A tryptophan stands out on one helix of our target, the bacterial ribosomal RNA large subunit methyltransferase H. It belongs to a site where nonpolar side chains are bordered by charged ones.

The target sequence: MKITILAVGRLKEPHWRAAQREYLERLEHFAKLELRELEEDAQFLAQLPAGAKLVLLDEKAPSIDSEAWAAQVIGEAEMRFGAKGLVFAIGGADGLPEALRALAWKSISFGRATLPHRLARIVLLEQIYRAFTILRGLPYHRGG

Our starting minibinder, 64 residues long: SEERERALRELEARIEGAPALARFIIELYESGGSERIIDALAGALPDDLEDTVEFAEEIEEESQ

The two are predicted to dock like this:
């Protein structure tokens, strides 16, 4: 399955980049994963992979637990969407363009608290990774 | 100046984000998360108040 992550802003700080790299390396065992850093929120529509199902990371949306991430997001996509896969969109400080909301297959939050932009990206990667370990029956975690 | 404003926003972001980052690190540790990821994220936390104040003072000196 292909997973594309569209995130506004670049991770410049070494510690944030190292954490992101560790997750991306682990996730390559489960999916064809690409992370694209956009300069501004207006670029989301032009960057959507054709035919991929859109998941919005939206503070106003319901939160879900790790079992739901596994069954209802990652697992359902593997079963139903094939090679076209998923695209996750993480907005910048200005939020997500309204046009994206009309295109979303799902909208999900990480709870009620607003997360810093850098952290939201890392939390997303952790949720995707945990979902794959659940689906594959693997002990979380032993990467390394 | 634009450089000073950007630096102040970066300082505020480091301070405001630290509690959420710390909570995530603790949860990751408790759930058996990767030591390499935990160590990397811990490095993104502010070192201490003294380092934060020194950074702010350097910005003010350069702006004058």
């Amino acid at each position: 399955m292909k997973i594309t992550i569209l995130a506004v802003g670049r991770l410049k700080e070494p510690h944030w980049r190292a954490a992101q790299r560790e997750y991306l390396e682990r996730l390559e065992h489960f999916a064809k994963l690409e992370l694209r850093e956009l300069e501004e929120d207006a670029q989301f529509l032009a960057q959507l992979p054709a035919g991929a199902k859109l998941v919005l990371l939206d503070e106003k949306a319901p939160s879900i637990d790790s079992e739901a991430w596994a069954a209802q997001v990652i697992g359902e996509a593997e079963m139903r969407f094939g090679a076209k896969g998923l695209v996750f969109a993480i907005g910048g400080a200005d939020g997500l363009p309204e046009a994206l909301r009309a295109l979303a297959w799902k909208s999900i939050s990480f709870g009620r608290a607003t997360l810093p932009h850098r952290l939201a990206r890392i939390v997303l990667l952790e949720q995707i990774y945990r979902a794959f370990t659940i689906l594959r029956g693997l002990p979380y975690h032993r990467g390394g | 100046s634009e450089e000073r404003e950007r630096a102040l926003r970066e300082l505020e972001a480091r301070i405001e984000g630290a509690p959420a980052l710390a909570r995530f690190i603790i949860e990751l540790y408790e759930s058996g998360g990767s030591e390499r990821i935990i160590d990397a994220l811990a490095g993104a936390l502010p070192d201490d108040l003294e380092d934060t104040v020194e950074f702010a003072e350097e910005i003010e000196e350069e702006s004058q």

Every structure and every effect on binding described here is computed rather than measured. The binder meets the target with two helices and their connecting loop. Each variant is made from the current lead, initially this starting design, and replaces it only by ranking higher.

## Variant 1

We begin with S31G and R36L. The binder's Ser31, in the first helix, hydrogen-bonds to target Arg130, while its Arg36, in the second, forms a salt bridge with target Glu22. The variant ranks lower, with no reliable bound structure. Neither new side chain can make those polar links, which may explain the drop.

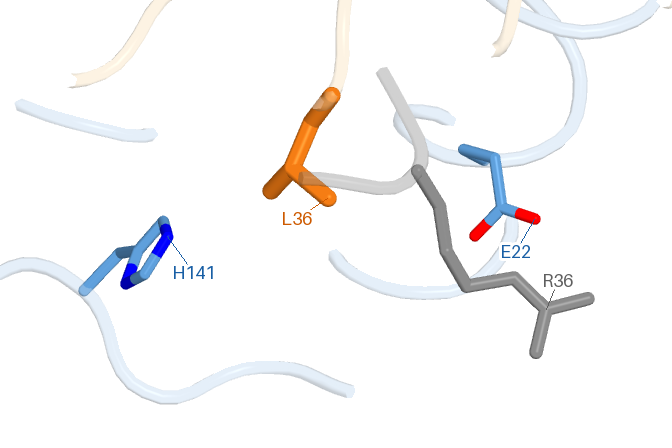
R36L near target Glu22 and His141, overlaid on the earlier pose, with the old side chain gray, the new one orange and target residues blue. Here and below, any dashes link polar atoms that lie close in one sampled model; only those that persist from model to model count as bonds in the text.

## Variant 2

S34G changes a loop serine that hydrogen-bonds to target Arg26, and L41I changes a second-helix leucine nestled against target Trp16, Ala19 and Ile122. Predicted binding is weaker, and the binder's placement is uncertain. Glycine may loosen the loop, or isoleucine's branching near the backbone may fit poorly.

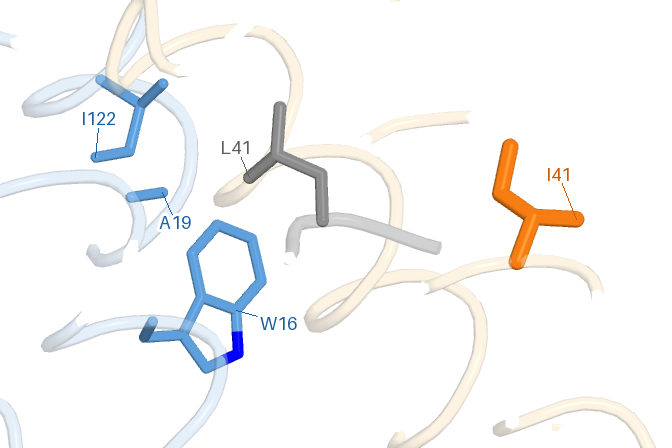
L41I, overlaid on the earlier pose, with target Trp16, Ala19 and Ile122.

## Variant 3

Now take S34N, G43N and A44N. Ser34 bonds to target Arg26; in the second helix, Gly43 grazes target His15 and Ala44 rests on target Trp16. This combination ranks lower and cannot be placed reliably. Polar asparagine may suit the tryptophan less than alanine does, though no edit is isolated.

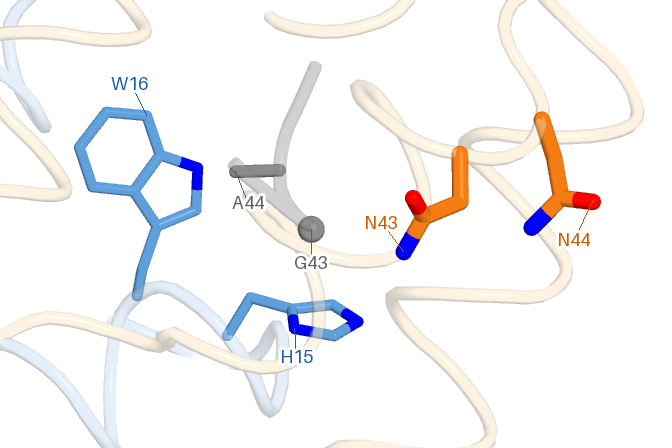
A44N and G43N, overlaid on the earlier pose, beside target His15 and Trp16.

## Variant 4

R36T replaces the arginine paired with target Glu22. A40V replaces a second-helix alanine that touches target Ala18 and Ala19 and has a backbone hydrogen bond with His15. The result is weaker predicted binding, without a dependable pose. Losing the salt bridge is one plausible cause, and both new residues are also poorer helix formers.

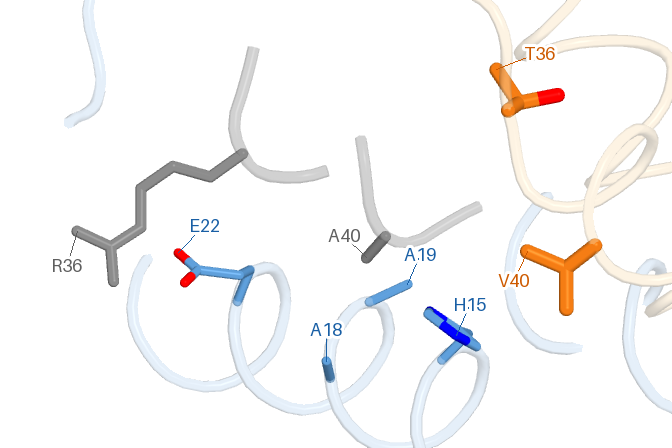
A40V and R36T, overlaid on the earlier pose, with target His15, Ala18, Ala19 and Glu22.

## Variant 5

Next come L21M, G33N and I37L. First-helix Leu21 touches target Trp16, loop Gly33 brushes target Tyr140, and second-helix Ile37 lies against target Glu22 and Tyr23. The variant ranks below the current lead. No clear binding geometry emerges, so we can only suspect that nonpolar shape matters here.

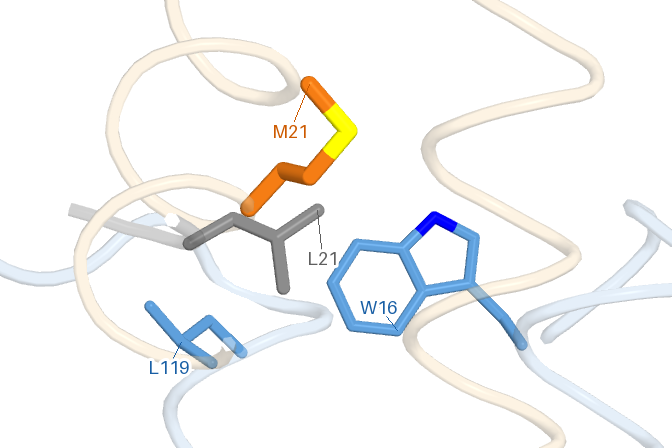
L21M, overlaid on the earlier pose, near target Trp16 and Leu119.

## Variant 6

S31R changes the serine bonded to target Arg130, and D48E lengthens a second-helix aspartate with no lasting target contact. Predicted binding is stronger, and both edits carry forward. Binder Glu48 forms a salt bridge with target Arg118, probably thanks to its longer reach. Binder Arg31 lies against target Arg130 despite their like charges. Either contact could contribute.

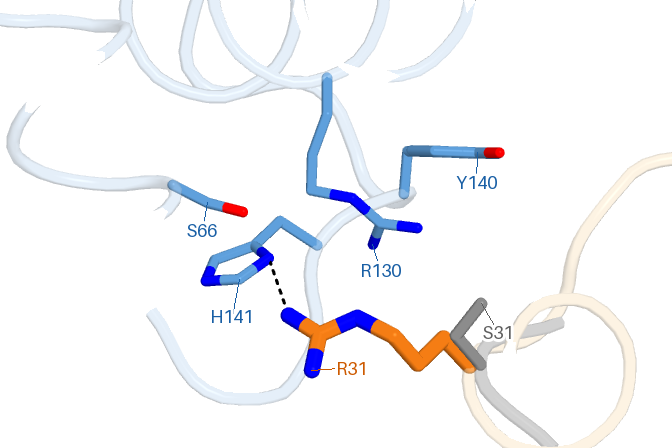
S31R with target Ser66, Arg130, Tyr140 and His141.

## Variant 7

Consider F24L, R31E and R36V. First-helix Phe24 presses against target Leu119, Ile122, Val123 and Glu126, while Arg31 and Arg36 meet target Arg130 and Glu22, respectively. This ranks far lower, with no trustworthy pose. Shrinking the aromatic side chain and removing a salt bridge may outweigh any attraction between the new glutamate and Arg130.

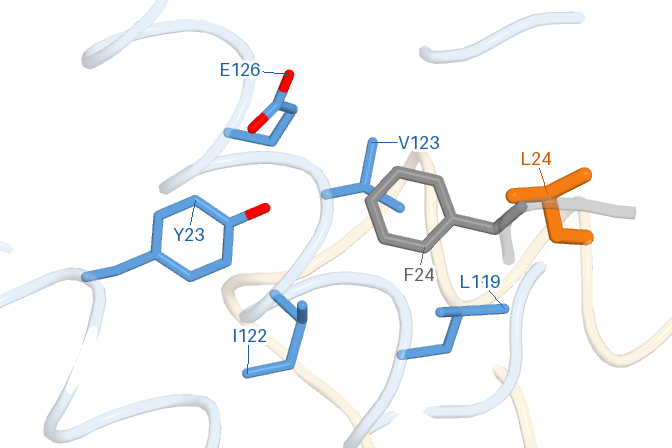
F24L, overlaid on the earlier pose, among target Tyr23, Leu119, Ile122, Val123 and Glu126.

## Variant 8

S34N alters the serine bonded to target Arg26, and G43F puts a ring where glycine skims target His15. Predicted binding is far weaker. The binder has no settled position, so there are no contacts to explain why.

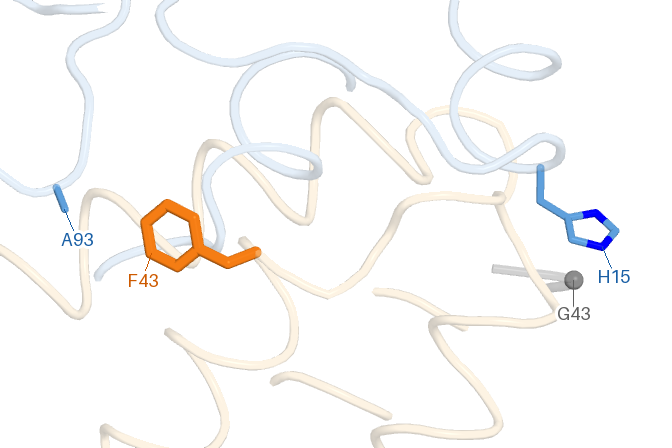
G43F, overlaid on the earlier pose, near target His15 and Ala93.

## Variant 9

Here we have E10L, F24R and E48Q. First-helix Glu10 has no regular partner, Phe24 covers the target's patch around Ile122, and Glu48 pairs with target Arg118. The variant ranks far lower, and its pose is unresolved. A charge on that nonpolar patch is probably costly, and neutral glutamine cannot keep the salt bridge.

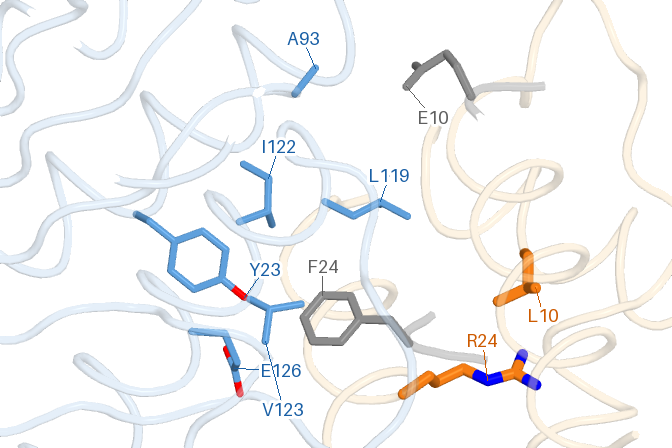
F24R and E10L, with target residues including Leu119, Ile122, Val123 and Glu126.

## Variant 10

S34N now comes with A40L, changing the serine at target Arg26 and the alanine against target Ala18 and Ala19. Predicted binding is essentially unchanged, so the current lead stays. Leu40 touches the same alanines, while Asn34 only brushes target Arg26 and Tyr140. Binder Glu48 gains a hydrogen bond to target Trp16, and binder Leu21 loses contact with target Leu119. Perhaps gains and losses cancel.

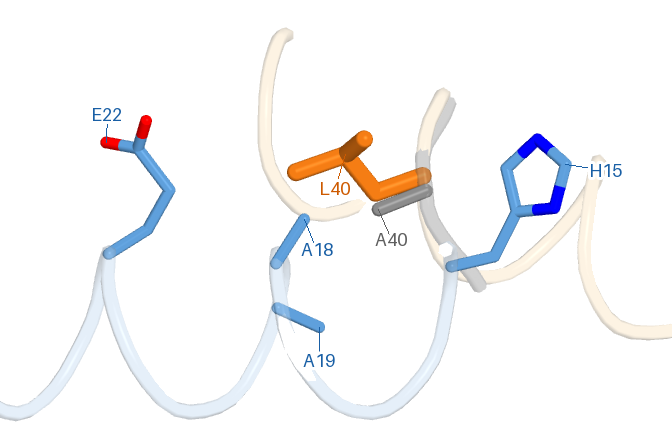
A40L with target His15, Ala18, Ala19 and Glu22.

## Variant 11

We turn to Y29F, S34N and P46A. Ser34 bonds to target Arg26, but neither first-helix Tyr29 nor second-helix Pro46 consistently touches the target. This ranks higher and becomes the current lead. Asn34 both hydrogen-bonds to Arg26 and leans against it. Binder Glu27 gains a salt bridge with target Arg130, and Arg31 reaches target Tyr140. Phe29 and Ala46 remain off the interface, though removing proline may steady the helix.

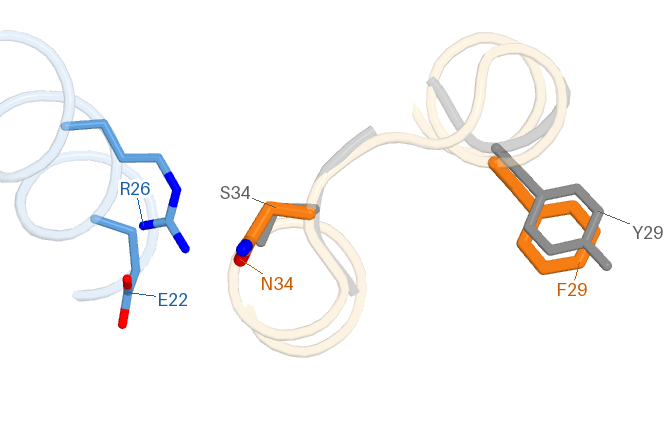
S34N and Y29F, with target Glu22 and Arg26.

## Variant 12

The edits are F24E, I37V and G43S. Phe24 covers the target's nonpolar patch, Ile37 meets target Glu22 and Tyr23, and Gly43 grazes target His15. Predicted binding becomes far weaker, with no convincing pose. One likely reason is that glutamate replaces the ring's packing with a negative charge near target Glu126.

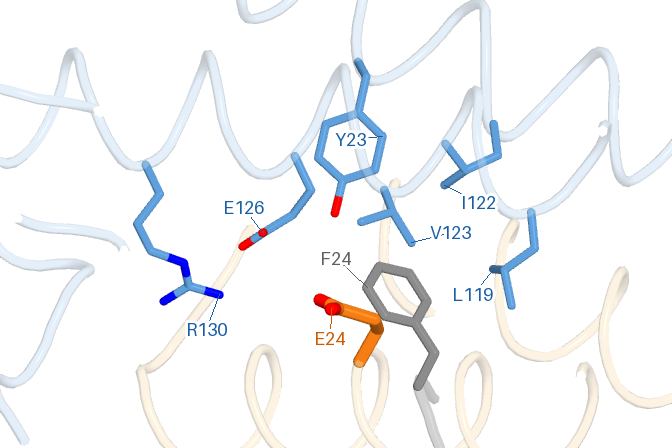
F24E among target Tyr23, Leu119, Ile122, Val123, Glu126 and Arg130.

## Variant 13

A42L and D47Y both sit in the second helix, where Ala42 makes no persistent target contact and Asp47 scarcely reaches target His15. The pair ranks higher, and both are kept. Tyr47 lies against target Glu13, possibly adding useful surface. Leu42 finds no steady partner, so any contribution is probably indirect.

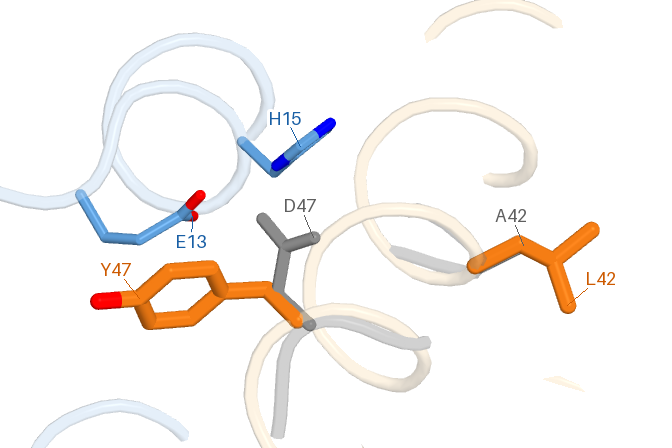
D47Y and A42L, with target Glu13 and His15.

## Variant 14

Now for P19E, A40L and Y47E. First-helix Pro19 has no stable target contact, Ala40 touches target Ala18 and Ala19, and Tyr47 rests on target Glu13. Stronger predicted binding makes this the current lead.

Glu47 hydrogen-bonds to target His15, Leu40 covers the same alanines, and Glu19 stays off the interface. Binder Arg31 trades its contact with target Tyr140 for a hydrogen bond to Ser66, while binder Glu48 loses one to target Trp16. Since A40L brought no net gain alongside S34N in variant 10, the new bonds or the proline's removal may matter more.

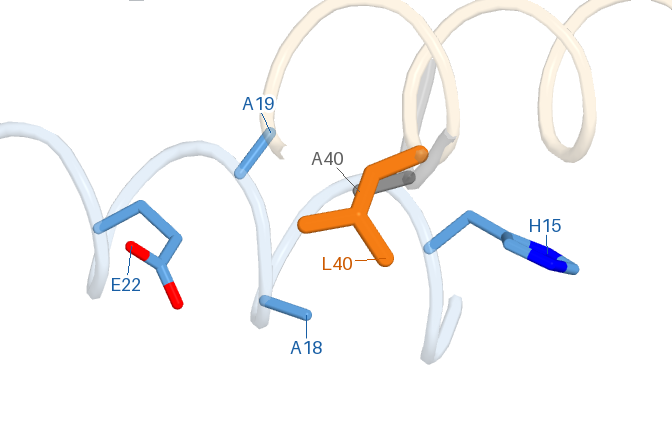
A40L beside target His15, Ala18, Ala19 and Glu22.

## Variant 15

G33M enlarges the loop glycine near target Tyr140, while R36K and E48A change the salt-bridge partners of target Glu22 and Arg118. The variant ranks far lower. Yet Met33 contacts target Tyr23 and Tyr140, Lys36 keeps its bridge, and Ile37 gains contact with target Arg26. The Arg118 bridge disappears, as does Arg31's bond to target Ser66, suggesting that the added packing cannot repay these losses.

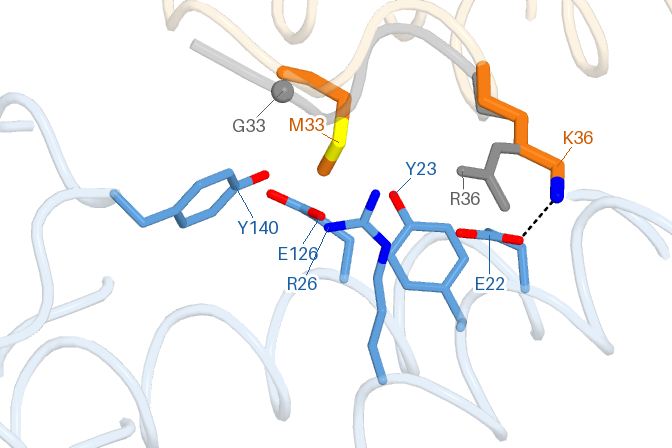
G33M and R36K, with target Glu22, Tyr23, Arg26, Glu126 and Tyr140.

## Variant 16

G43F replaces the glycine skimming target His15, and E62A replaces a second-helix glutamate without a steady target partner. The ranking is about level, and neither edit is kept. Phe43 rests against His15 with no evident benefit, and Ala62 stays clear. The ring is tolerated here, so variant 8's drop probably depends on the surrounding sequence.

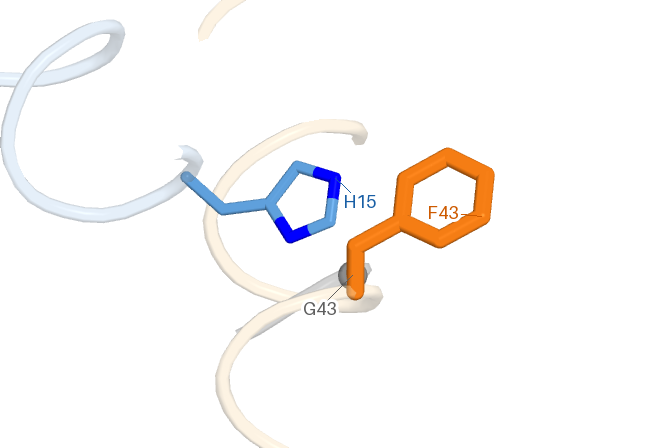
G43F beside target His15.

## What this target wants

The best design is variant 14, which ranks far higher than the start and has a confidently predicted interface. It carries P19E, Y29F, S31R, S34N, A40L, A42L, P46A, D47E and D48E.

Its sequence: SEERERALRELEARIEGAEALARFIIELFERGGNERIIDLLLGALAEELEDTVEFAEEIEEESQ

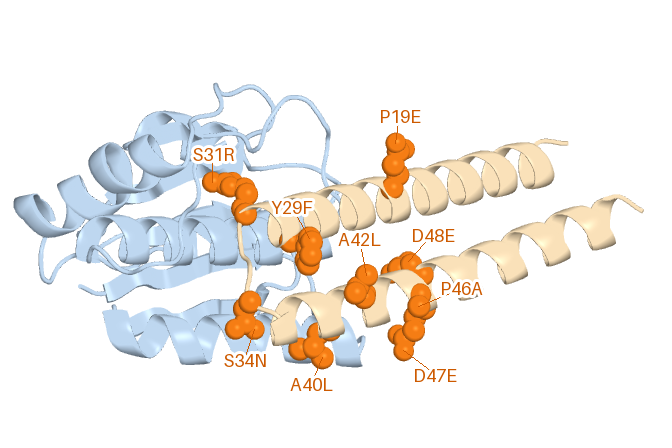
The final complex, with the target pale blue, the binder pale orange and side chains that differ from the start as orange spheres.

Because edits always come in groups, each position's preference is an inference. The predictions favor a nonpolar center: binder Phe24 on target Leu119, Ile122 and Val123, and binder Leu21, Leu41 and Ala44 around target Trp16. Beside these, binder Ile37 meets target Tyr23, and leucine or alanine at position 40 covers target Ala18 and Ala19.

Around that center, they favor polar partners: a positive side chain at 36 for target Glu22, glutamate at 48 for target Arg118, and hydrogen bonds joining binder Arg31, Asn34 and Glu47 to target Ser66, Arg26 and His15, respectively. Replacing helical prolines also accompanies gains.

What the predictions most consistently disfavor is replacing Phe24 with a smaller or charged residue, or giving up the salt bridge at position 36 or 48.